**Researcher:** The target is a NIPSNAP domain-containing protein from Gammaproteobacteria, and the site spans helices, loops and a strand.

Target: MKQLRIYTLKDKNTAETYFHHHWPKHLISLPKFGIFINNVYLGTDDQASQVIAIVTLPDGCDPHALNQEYMRSEEFKADMEGFDISGIIRVEEISLETTLF

Starting nanobody: QVQLVESGGGSVQAGGSLRLSCAASGNIDTILLVGWFRQAPGKEREGVAALFIPLDKTYYADSVKGRFTVSLDNAKNTVYLQMNSLKPEDTALYYCAADDDFRLIPLLSTETYNYWGQGTQVTVSA

Folding the sequences together gives this model.
Amino acid sequence: MKQLRIYTLKDKNTAETYFHHHWPKHLISLPKFGIFINNVYLGTDDQASQVIAIVTLPDGCDPHALNQEYMRSEEFKADMEGFDISGIIRVEEISLETTLF
Amino acid sequence: QVQLVESGGGSVQAGGSLRLSCAASGNIDTILLVGWFRQAPGKEREGVAALFIPLDKTYYADSVKGRFTVSLDNAKNTVYLQMNSLKPEDTALYYCAADDDFRLIPLLSTETYNYWGQGTQVTVSA
């Protein structure tokens, strides 16, 4: 099932760091948990402090439980090495029913 | 379900020290974040310290930085708040809080935390 994830960072520099240095690591680690990454975007203008991802979760999964499993993993620990987690001030998750196209 | 029980509150003179404990029980393996909050009479509850468990990283309010230290004893499932160089302004009811959800609102915000203890009183006299 598809999910839109919006990460709001404390400022533009933090968003650029998360997007350029940490998200590439997630591209390798998340598939190990059955999470496919459709795309990841860095916001611009008024949204320059946001990173936006579209992911596909395994059918029938509990998204909350899957996220907890990932966040307690060695993969997450390695992905986030050197990043100040207090720089992530909000994570929004929007479940997506279907696409128009 | 997670249950949190604070202890270690009491009365102390300014300049003194206290250590608060927060014993966690229940489905504690799901906990990602533990925080300490305080509320003085007539004031809003404010964040004091947080521990982000996956990365073993601590965060502090400016008013307590350098004086307070949060730590975790995994064997006892207990989080501690060591409070040194206490001031009368530190007088408050202190709460332990925990979060198992991936909604990372500011780490010292009450909105970030799903589970709360009953509180333990700390009184610092001049």
């Amino acid at each position: 099932m598809k999910q839109l994830r919006i990460y709001t960072l404390k400022d533009k520099n933090t968003a650029e760091t998360y997007f350029h240095h940490h998200w590439p690591k997630h591209l390798i680690s998340l598939p190990k948990f059955g999470i496919f990454i459709n795309n990841v975007y860095l916001g611009t203008d008024d949204q320059a402090s946001q990173v936006i991802a579209i992911v596909t979760l395994p059918d029938g999964c509990d998204p909350h439980a899957l996220n907890q499993e990932y966040m307690r993993s060695e993969e997450f620990k390695a992905d986030m090495e050197g990043f100040d987690i207090s720089g992530i001030i909000r994570v929004e998750e929007i479940s997506l029913e279907t696409t128009l196209f | 379900q997670v249950q949190l029980v604070e202890s270690g509150g009491g009365s102390v003179q300014a300049g003194g020290s206290l250590r608060l404990s927060c014993a966690a029980s229940g489905n504690i393996d799901t906990i990602l974040l533990v925080g300490w909050f305080r509320q003085a009479p007539g004031k809003e509850r404010e964040g004091v310290a947080a521990l982000f468990i996956p990365l073993d990283k601590t965060y502090y309010a400016d008013s307590v930085k350098g004086r307070f230290t949060v730590s975790l004893d995994n064997a006892k499932n207990t989080v501690y708040l060591q409070m040194n160089s206490l001031k009368p302004e530190d007088t408050a009811l202190y709460y332990c809080a925990a979060d198992d959800d991936f909604r990372l609102i500011p780490l010292l915000s009450t909105e970030t935390y799903n589970y709360w203890g009953q509180g333990t009183q700390v009184t610092v006299s001049a």

**Modeller:** Every structure and outcome here is computed rather than measured. Numbering runs sequentially along each chain, without an antibody scheme, and mutated residues always belong to the binder.

**Researcher:** Take glycine in place of Asp101, which hydrogen-bonds to target His64, and valine in place of Leu107, which touches target Ser86. How does affinity compare?

**Modeller:** It is predicted to fall far short, so the start remains the working design. No reliable pose emerges to explain why.

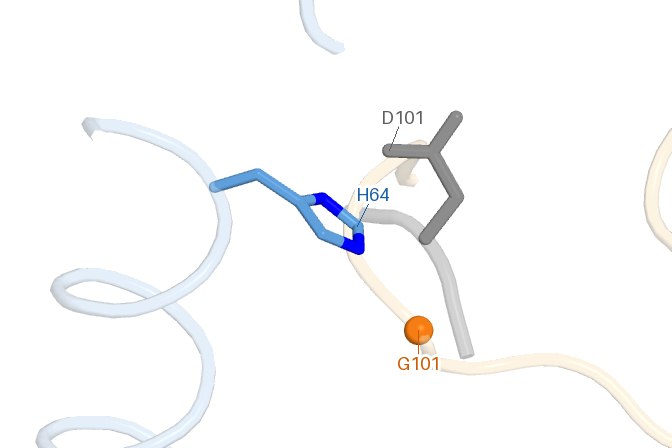
Glycine in place of Asp101 is overlaid on the earlier pose near target His64, with old side chains gray, new orange and target residues blue. Throughout, dashed lines are the polar contacts of just the one model drawn; the text counts only contacts that most of the models share.

**Researcher:** Pro54 touches target Met71 and Phe76, while Tyr59 meets target Asp84, Ile85 and Ser86. Does aspartate in place of Pro54, with threonine in place of Tyr59, improve recognition?

**Modeller:** No, predicted recognition worsens greatly, with no dependable pose. A charge may suit that hydrophobic patch poorly, though either mutation could be responsible.

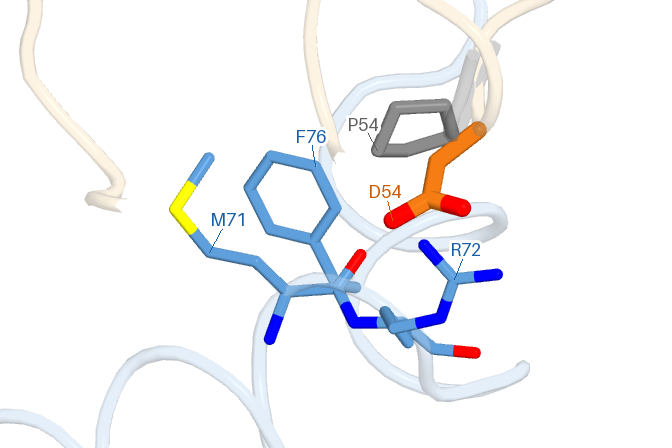
Aspartate in place of Pro54 is overlaid on the earlier pose beside target Met71, Arg72 and Phe76.

**Researcher:** Does glutamine in place of Lys57, which lacks steady contacts, with methionine in place of Leu107, against target Ser86, strengthen or weaken the complex?

**Modeller:** It greatly strengthens the modelled complex, giving a new working design. Gln57 hydrogen-bonds to the target backbone at Phe83 and Ile85, and Met107 rests against Ile85. Binder Arg103 gains a backbone bond to target Val91 and a salt bridge to Glu93, while binder Leu104 loses its bond to target Arg90. Together, the mutations may seat the binder better around Ile85.

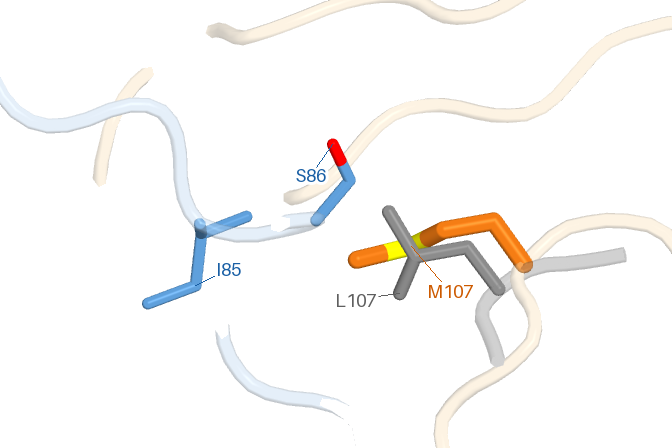
Methionine in place of Leu107 appears with target Ile85 and Ser86.

**Researcher:** How does lysine in place of that backbone-bonding Gln57 compare, alongside alanine in place of Asp99, which has no steady target partner?

**Modeller:** Predicted affinity falls far short, and the pose is uncertain. Losing glutamine's hydrogen bonds may contribute.

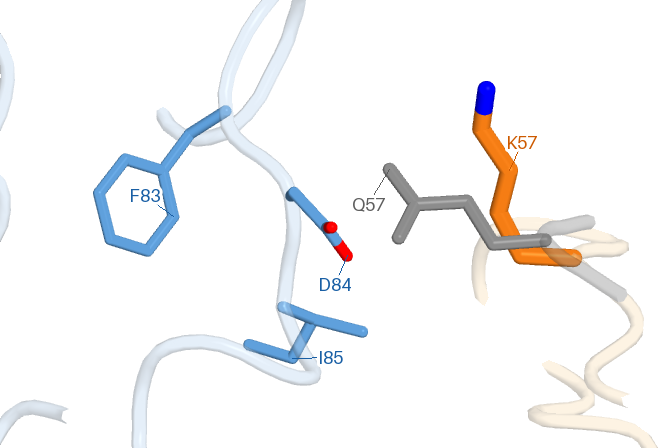
Lysine in place of Gln57 appears with target Phe83, Asp84 and Ile85.

**Researcher:** Tyr59 hydrogen-bonds to target Asp84, and Phe102 now touches target Met71, Ile85 and Val91. Does lysine in place of Tyr59, with leucine in place of Phe102, improve recognition?

**Modeller:** No, predicted recognition is about unchanged, and neither is kept. Lys59 grazes target Ser86, and Leu102 retains only Met71. New packing elsewhere, against target Ile85 and Ile89, may compensate.

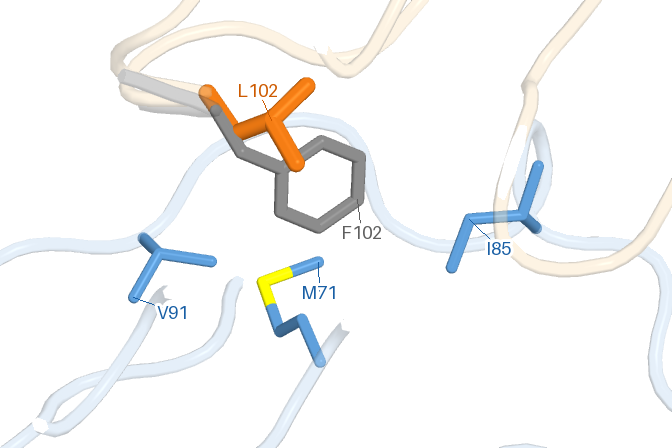
Leucine in place of Phe102 appears with target Met71, Ile85 and Val91.

**Researcher:** Does arginine in place of Gln57, at the target backbone, with tryptophan in place of Phe102, on that hydrophobic trio, strengthen or weaken the complex?

**Modeller:** It greatly weakens the predicted complex. Arg57 has no steady partner, Trp102 trades target Ile85 for Arg5, Asn67 and Glu93, and binder Asp101 leaves target His64. Lost hydrogen bonds and extra bulk may both matter.

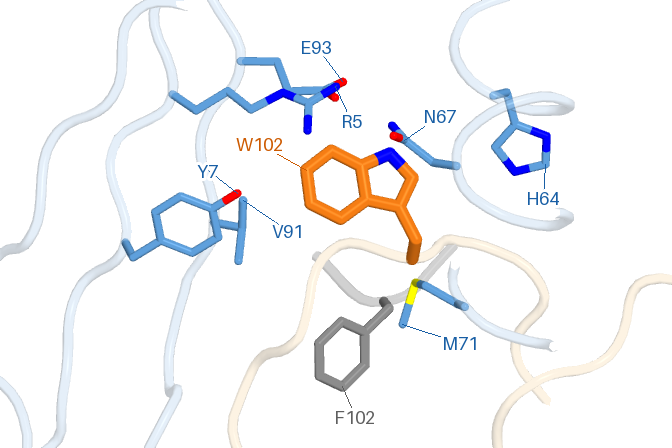
Tryptophan in place of Phe102 appears with target Arg5, Asn67, Met71, Val91 and Glu93.

**Researcher:** Thr30 touches target Gln68, and Phe52 touches target Met71, Phe76 and Ile85. How does serine in place of Thr30, with leucine in place of Phe52, compare?

**Modeller:** Its computed affinity is far lower. Ser30 makes backbone hydrogen bonds to target Gln68 and Arg72, but Leu52 keeps only Ile85, suggesting that the ring helps span this patch.

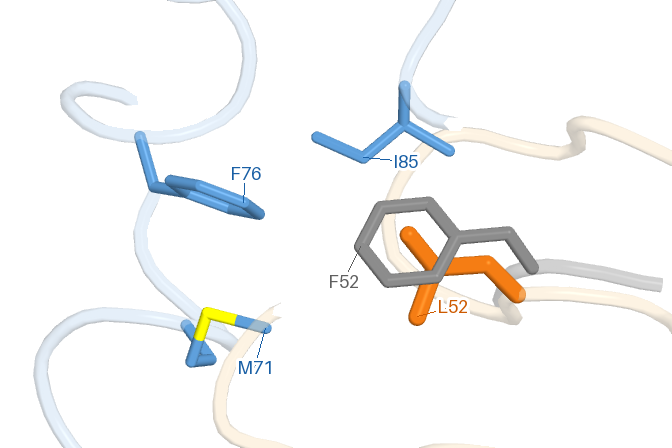
Leucine in place of Phe52 appears with target Met71, Phe76 and Ile85.

**Researcher:** Does tryptophan in place of Pro54, with valine in place of Phe102, improve recognition? Both old residues touch the patch around target Met71.

**Modeller:** No, modelled recognition worsens sharply, without a trustworthy pose. Tryptophan might crowd the patch while valine underfills it.

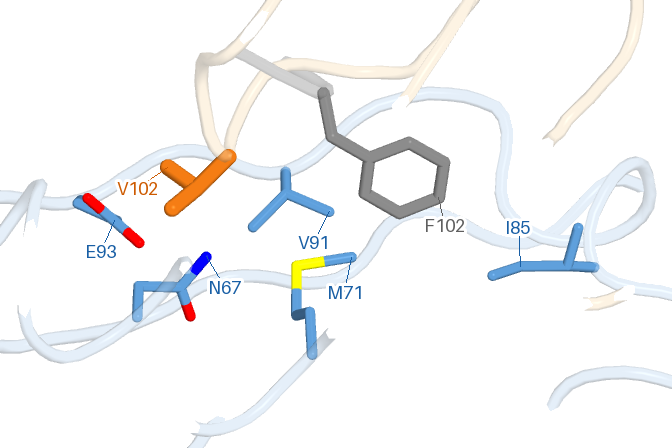
Valine in place of Phe102 appears with target Met71, Ile85 and Val91.

**Researcher:** Gln57 and Phe102 both contact target Ile85. Does leucine in place of Gln57, with aspartate in place of Phe102, strengthen or weaken the complex?

**Modeller:** The prediction is much weaker, with no convincing pose. Leucine's side chain cannot hydrogen-bond, and aspartate is probably costly to bury among hydrophobic groups.

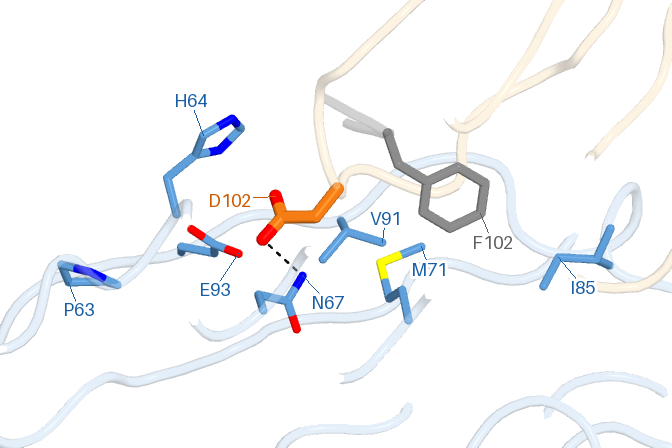
Aspartate in place of Phe102 appears with target Met71, Ile85 and Val91.

**Researcher:** Leu55 lies against target Phe76, Lys77, Met80 and Ile85, and Tyr59 bonds to target Asp84. How does aspartate in place of Leu55, with tryptophan in place of Tyr59, compare?

**Modeller:** Expected affinity falls far short. Asp55 makes no lasting contact, while Trp59 touches target Ile85 and bonds to Ser86 instead of Asp84. Lost hydrophobic packing at position 55 plausibly contributes.

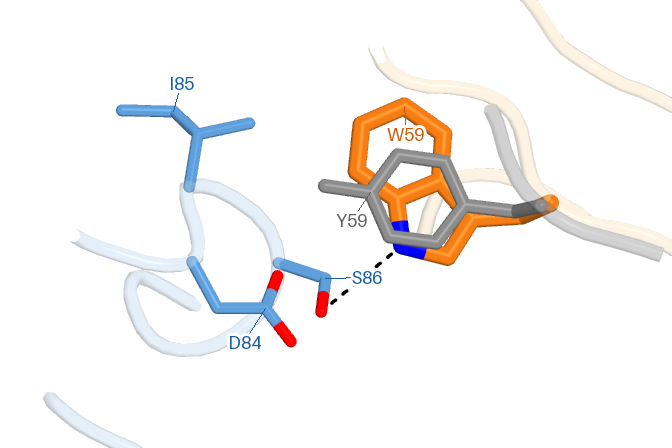
Tryptophan in place of Tyr59 appears with target Asp84, Ile85 and Ser86.

**Researcher:** Does recognition improve with lysine in place of both Gln57, bonded to the target loop, and Arg103, bonded to target Val91 and Glu93?

**Modeller:** No, predicted recognition worsens. Lys103 preserves both interactions, whereas Lys57 finds no steady partner, making position 57 the likelier cause.

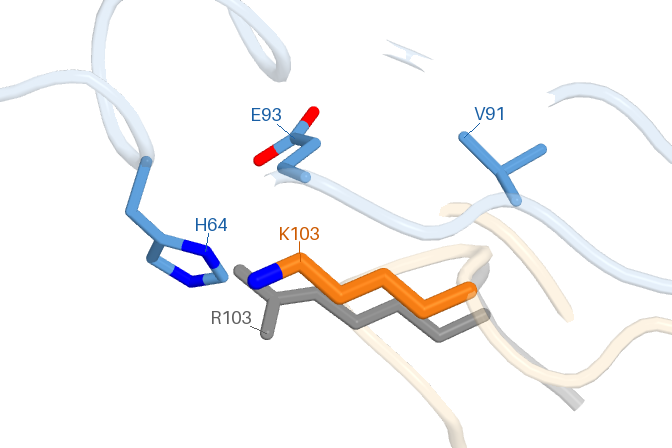
Lysine in place of Arg103 appears with target His64, Val91 and Glu93.

**Researcher:** Take phenylalanine in place of Leu55, against target Phe76 and Met80, and methionine in place of the loop-bonding Gln57. Do they strengthen or weaken the complex?

**Modeller:** They weaken the modelled complex greatly, leaving its pose unresolved. The ring may fit poorly, and methionine lacks glutamine's amide.

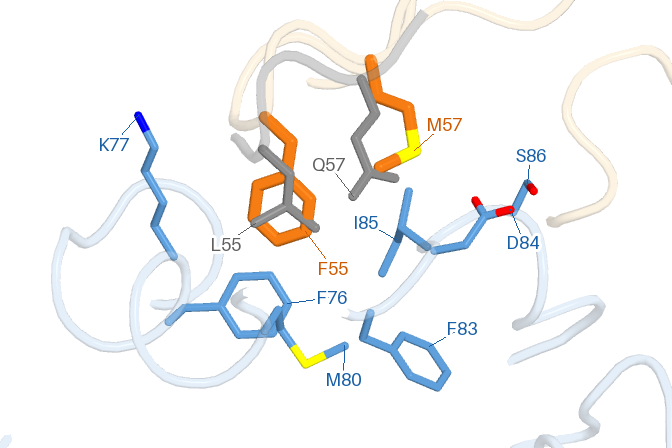
Phenylalanine in place of Leu55 and methionine in place of Gln57 appear with target Phe76, Met80, Phe83 and Ile85.

**Researcher:** Ile31 has a backbone bond to target Arg72, while Ile105 touches target Ile88 and pairs backbones with Ile89. How does glutamate in place of Ile31, with glycine in place of Ile105, compare?

**Modeller:** Predicted affinity closely matches the working design, which stays. Glu31 has no steady contact, and Gly105 only brushes both isoleucines. Added packing on target Asn67, Ile85 and Ser86 may offset this.

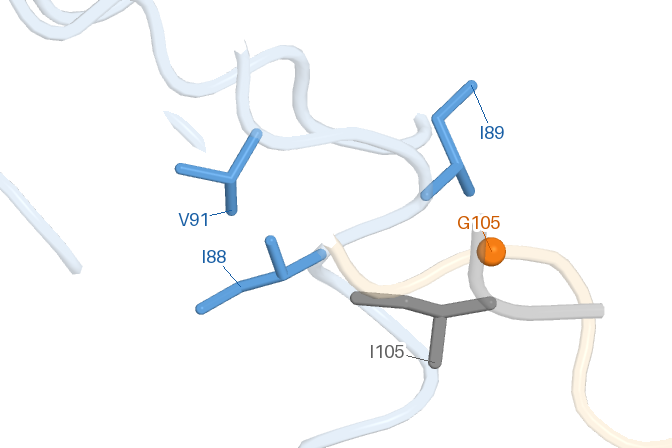
Glycine in place of Ile105 appears with target Ile88, Ile89 and Val91.

**Researcher:** Does leucine in place of Ile105, on those same isoleucines, with isoleucine in place of Pro106, which grazes target Ile89, improve recognition?

**Modeller:** Yes, predicted recognition improves greatly, and both join the working design. Leu105 keeps the Ile88 contact and Ile89 backbone bond, and Ile106 packs against Ile89. Better hydrophobic cover of the strand may outweigh losses elsewhere, including the bond from binder Asp101 to target His64.

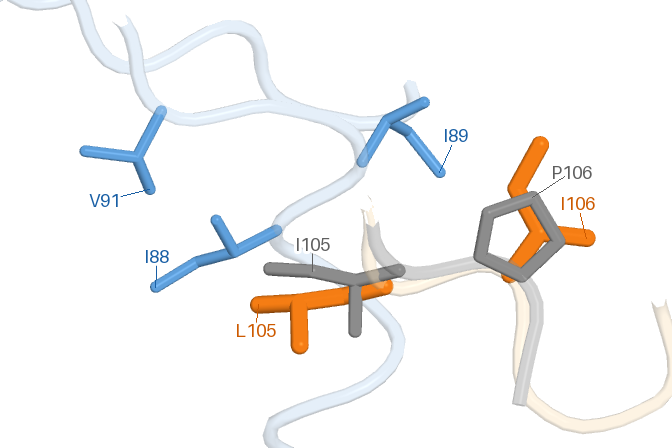
Leucine in place of Ile105 and isoleucine in place of Pro106 appear with target Ile88, Ile89 and Val91.

**Researcher:** Does leucine in place of the loop-bonding Gln57, with arginine in place of Phe102, still on target Met71, Ile85 and Val91, strengthen or weaken the complex?

**Modeller:** It is predicted to weaken it greatly, and no clear pose emerges. Removing an amide and putting charge on a hydrophobic patch could both hurt.

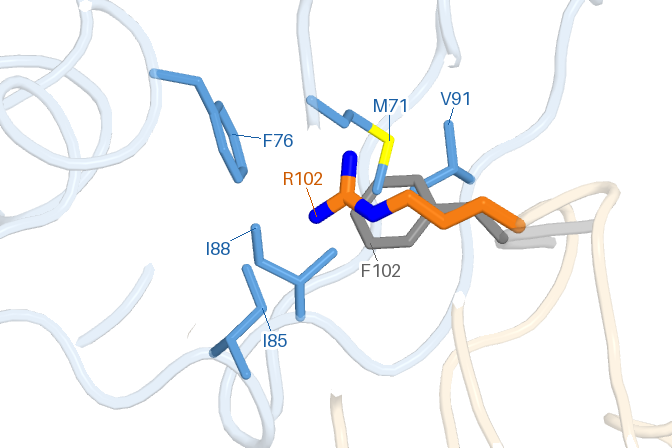
Arginine in place of Phe102 appears with target Met71, Ile85 and Val91.

**Researcher:** Leu55 reaches from target Phe76 to Ile85, and Asp100 makes backbone bonds to target His64 and Gln68. How does isoleucine in place of Leu55, with methionine in place of Asp100, compare?

**Modeller:** Computed affinity falls short. Met100 keeps those bonds, but Ile55 loses Ile85, perhaps because it branches closer to the backbone.

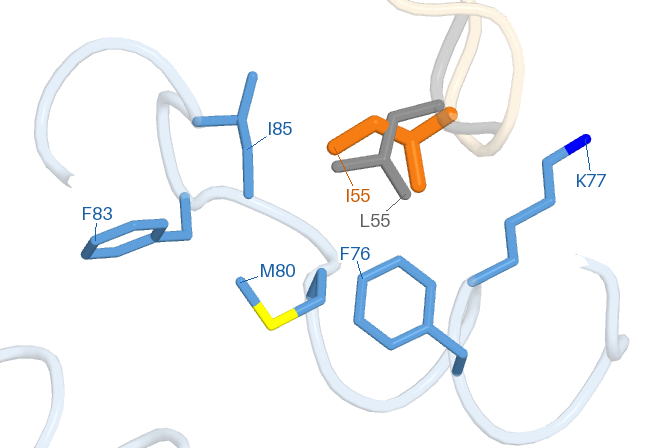
Isoleucine in place of Leu55 appears with target Phe76, Lys77, Met80 and Ile85.

**Researcher:** Does valine in place of Gln57, with isoleucine in place of Phe102, improve recognition? Both old residues still engage target Ile85.

**Modeller:** No, modelled recognition is far worse. Val57 merely skims Ile85, Ile102 keeps only target Met71, and binder Phe52 loses target Phe76. Leucine at 102 shed the same contacts in a neutral round, so the missing hydrogen bonds may matter more.

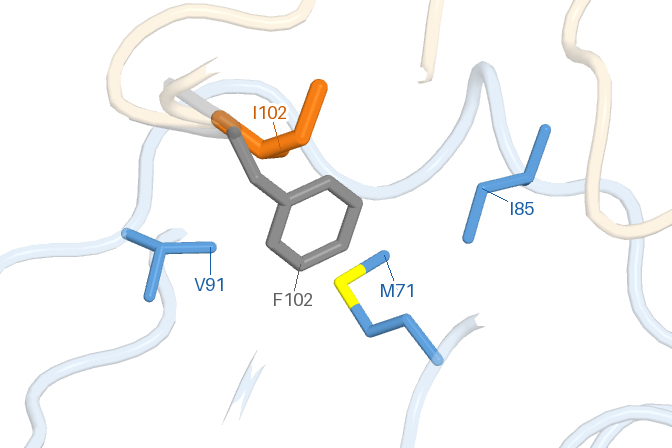
Isoleucine in place of Phe102 appears with target Met71, Ile85 and Val91.

**Researcher:** Does lysine in place of the loop-bonding Gln57, with leucine in place of Met107, on target Ile85 and Ser86, strengthen or weaken the complex?

**Modeller:** It greatly weakens the predicted complex. Lys57 lacks steady contacts and Leu107 keeps only Ser86. Undoing this earlier pair again suggests that engaging Ile85 matters.

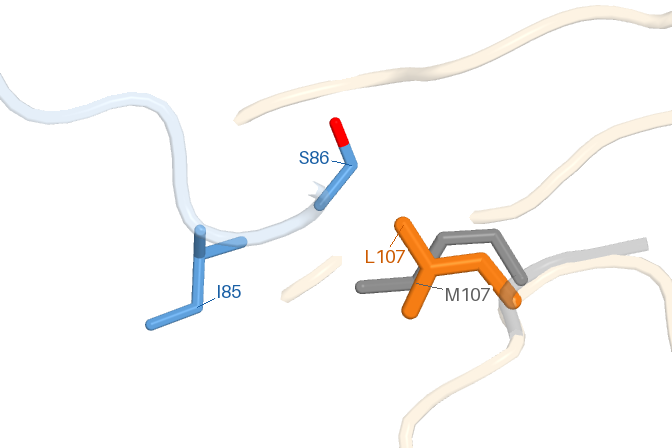
Leucine in place of Met107 appears with target Ile85 and Ser86.

**Researcher:** Asp29 has a backbone bond to target Arg72, and Leu55 touches target Phe76, Lys77, Met80 and Ile85. How does asparagine in place of Asp29, with isoleucine in place of Leu55, compare?

**Modeller:** Predicted affinity is lower. Asn29 keeps the bond, but Ile55 again misses Ile85 and binder Ile106 leaves target Ile89, so thinner packing is a likely cause.

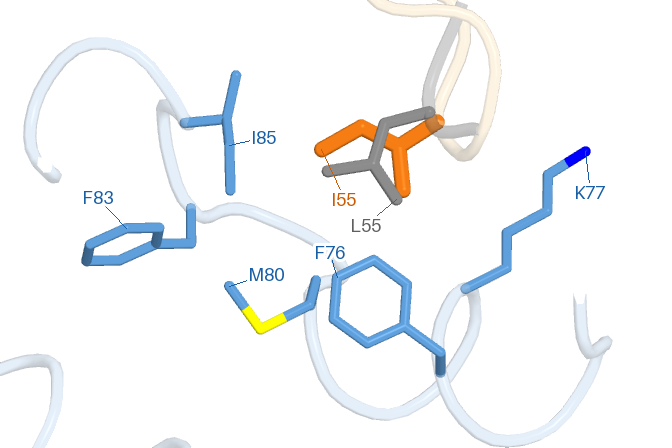
Isoleucine in place of Leu55 appears with target Phe76, Lys77, Met80 and Ile85.

**Researcher:** Which design comes out best?

**Modeller:** The one carrying Gln57, Leu105, Ile106 and Met107, predicted to bind far better than the start: QVQLVESGGGSVQAGGSLRLSCAASGNIDTILLVGWFRQAPGKEREGVAALFIPLDQTYYADSVKGRFTVSLDNAKNTVYLQMNSLKPEDTALYYCAADDDFRLLIMLSTETYNYWGQGTQVTVSA

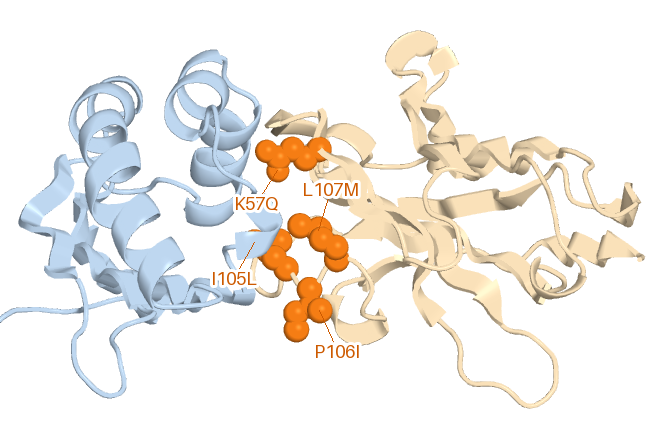
The final complex shows the target in pale blue and the binder in pale orange, with side chains that differ from the start as orange spheres.

**Researcher:** What does this target want from a binder?

**Modeller:** The predictions favor hydrophobic cover of target Met71, Phe76, Met80 and Ile85, supplied by binder Phe52, Pro54, Leu55, Phe102 and Met107. They also favor glutamine at 57 to bond with the target loop's backbone, backbone pairing with target Ile89 and Val91, and leucine and isoleucine at 105 and 106.

Mutations came in pairs, so individual preferences are inferences, and binder positions 31, 59, 102 and 105 show some tolerance. The predictions discourage charge at 54, 55 or 102, much larger rings at those positions, isoleucine at 55, and giving up Gln57.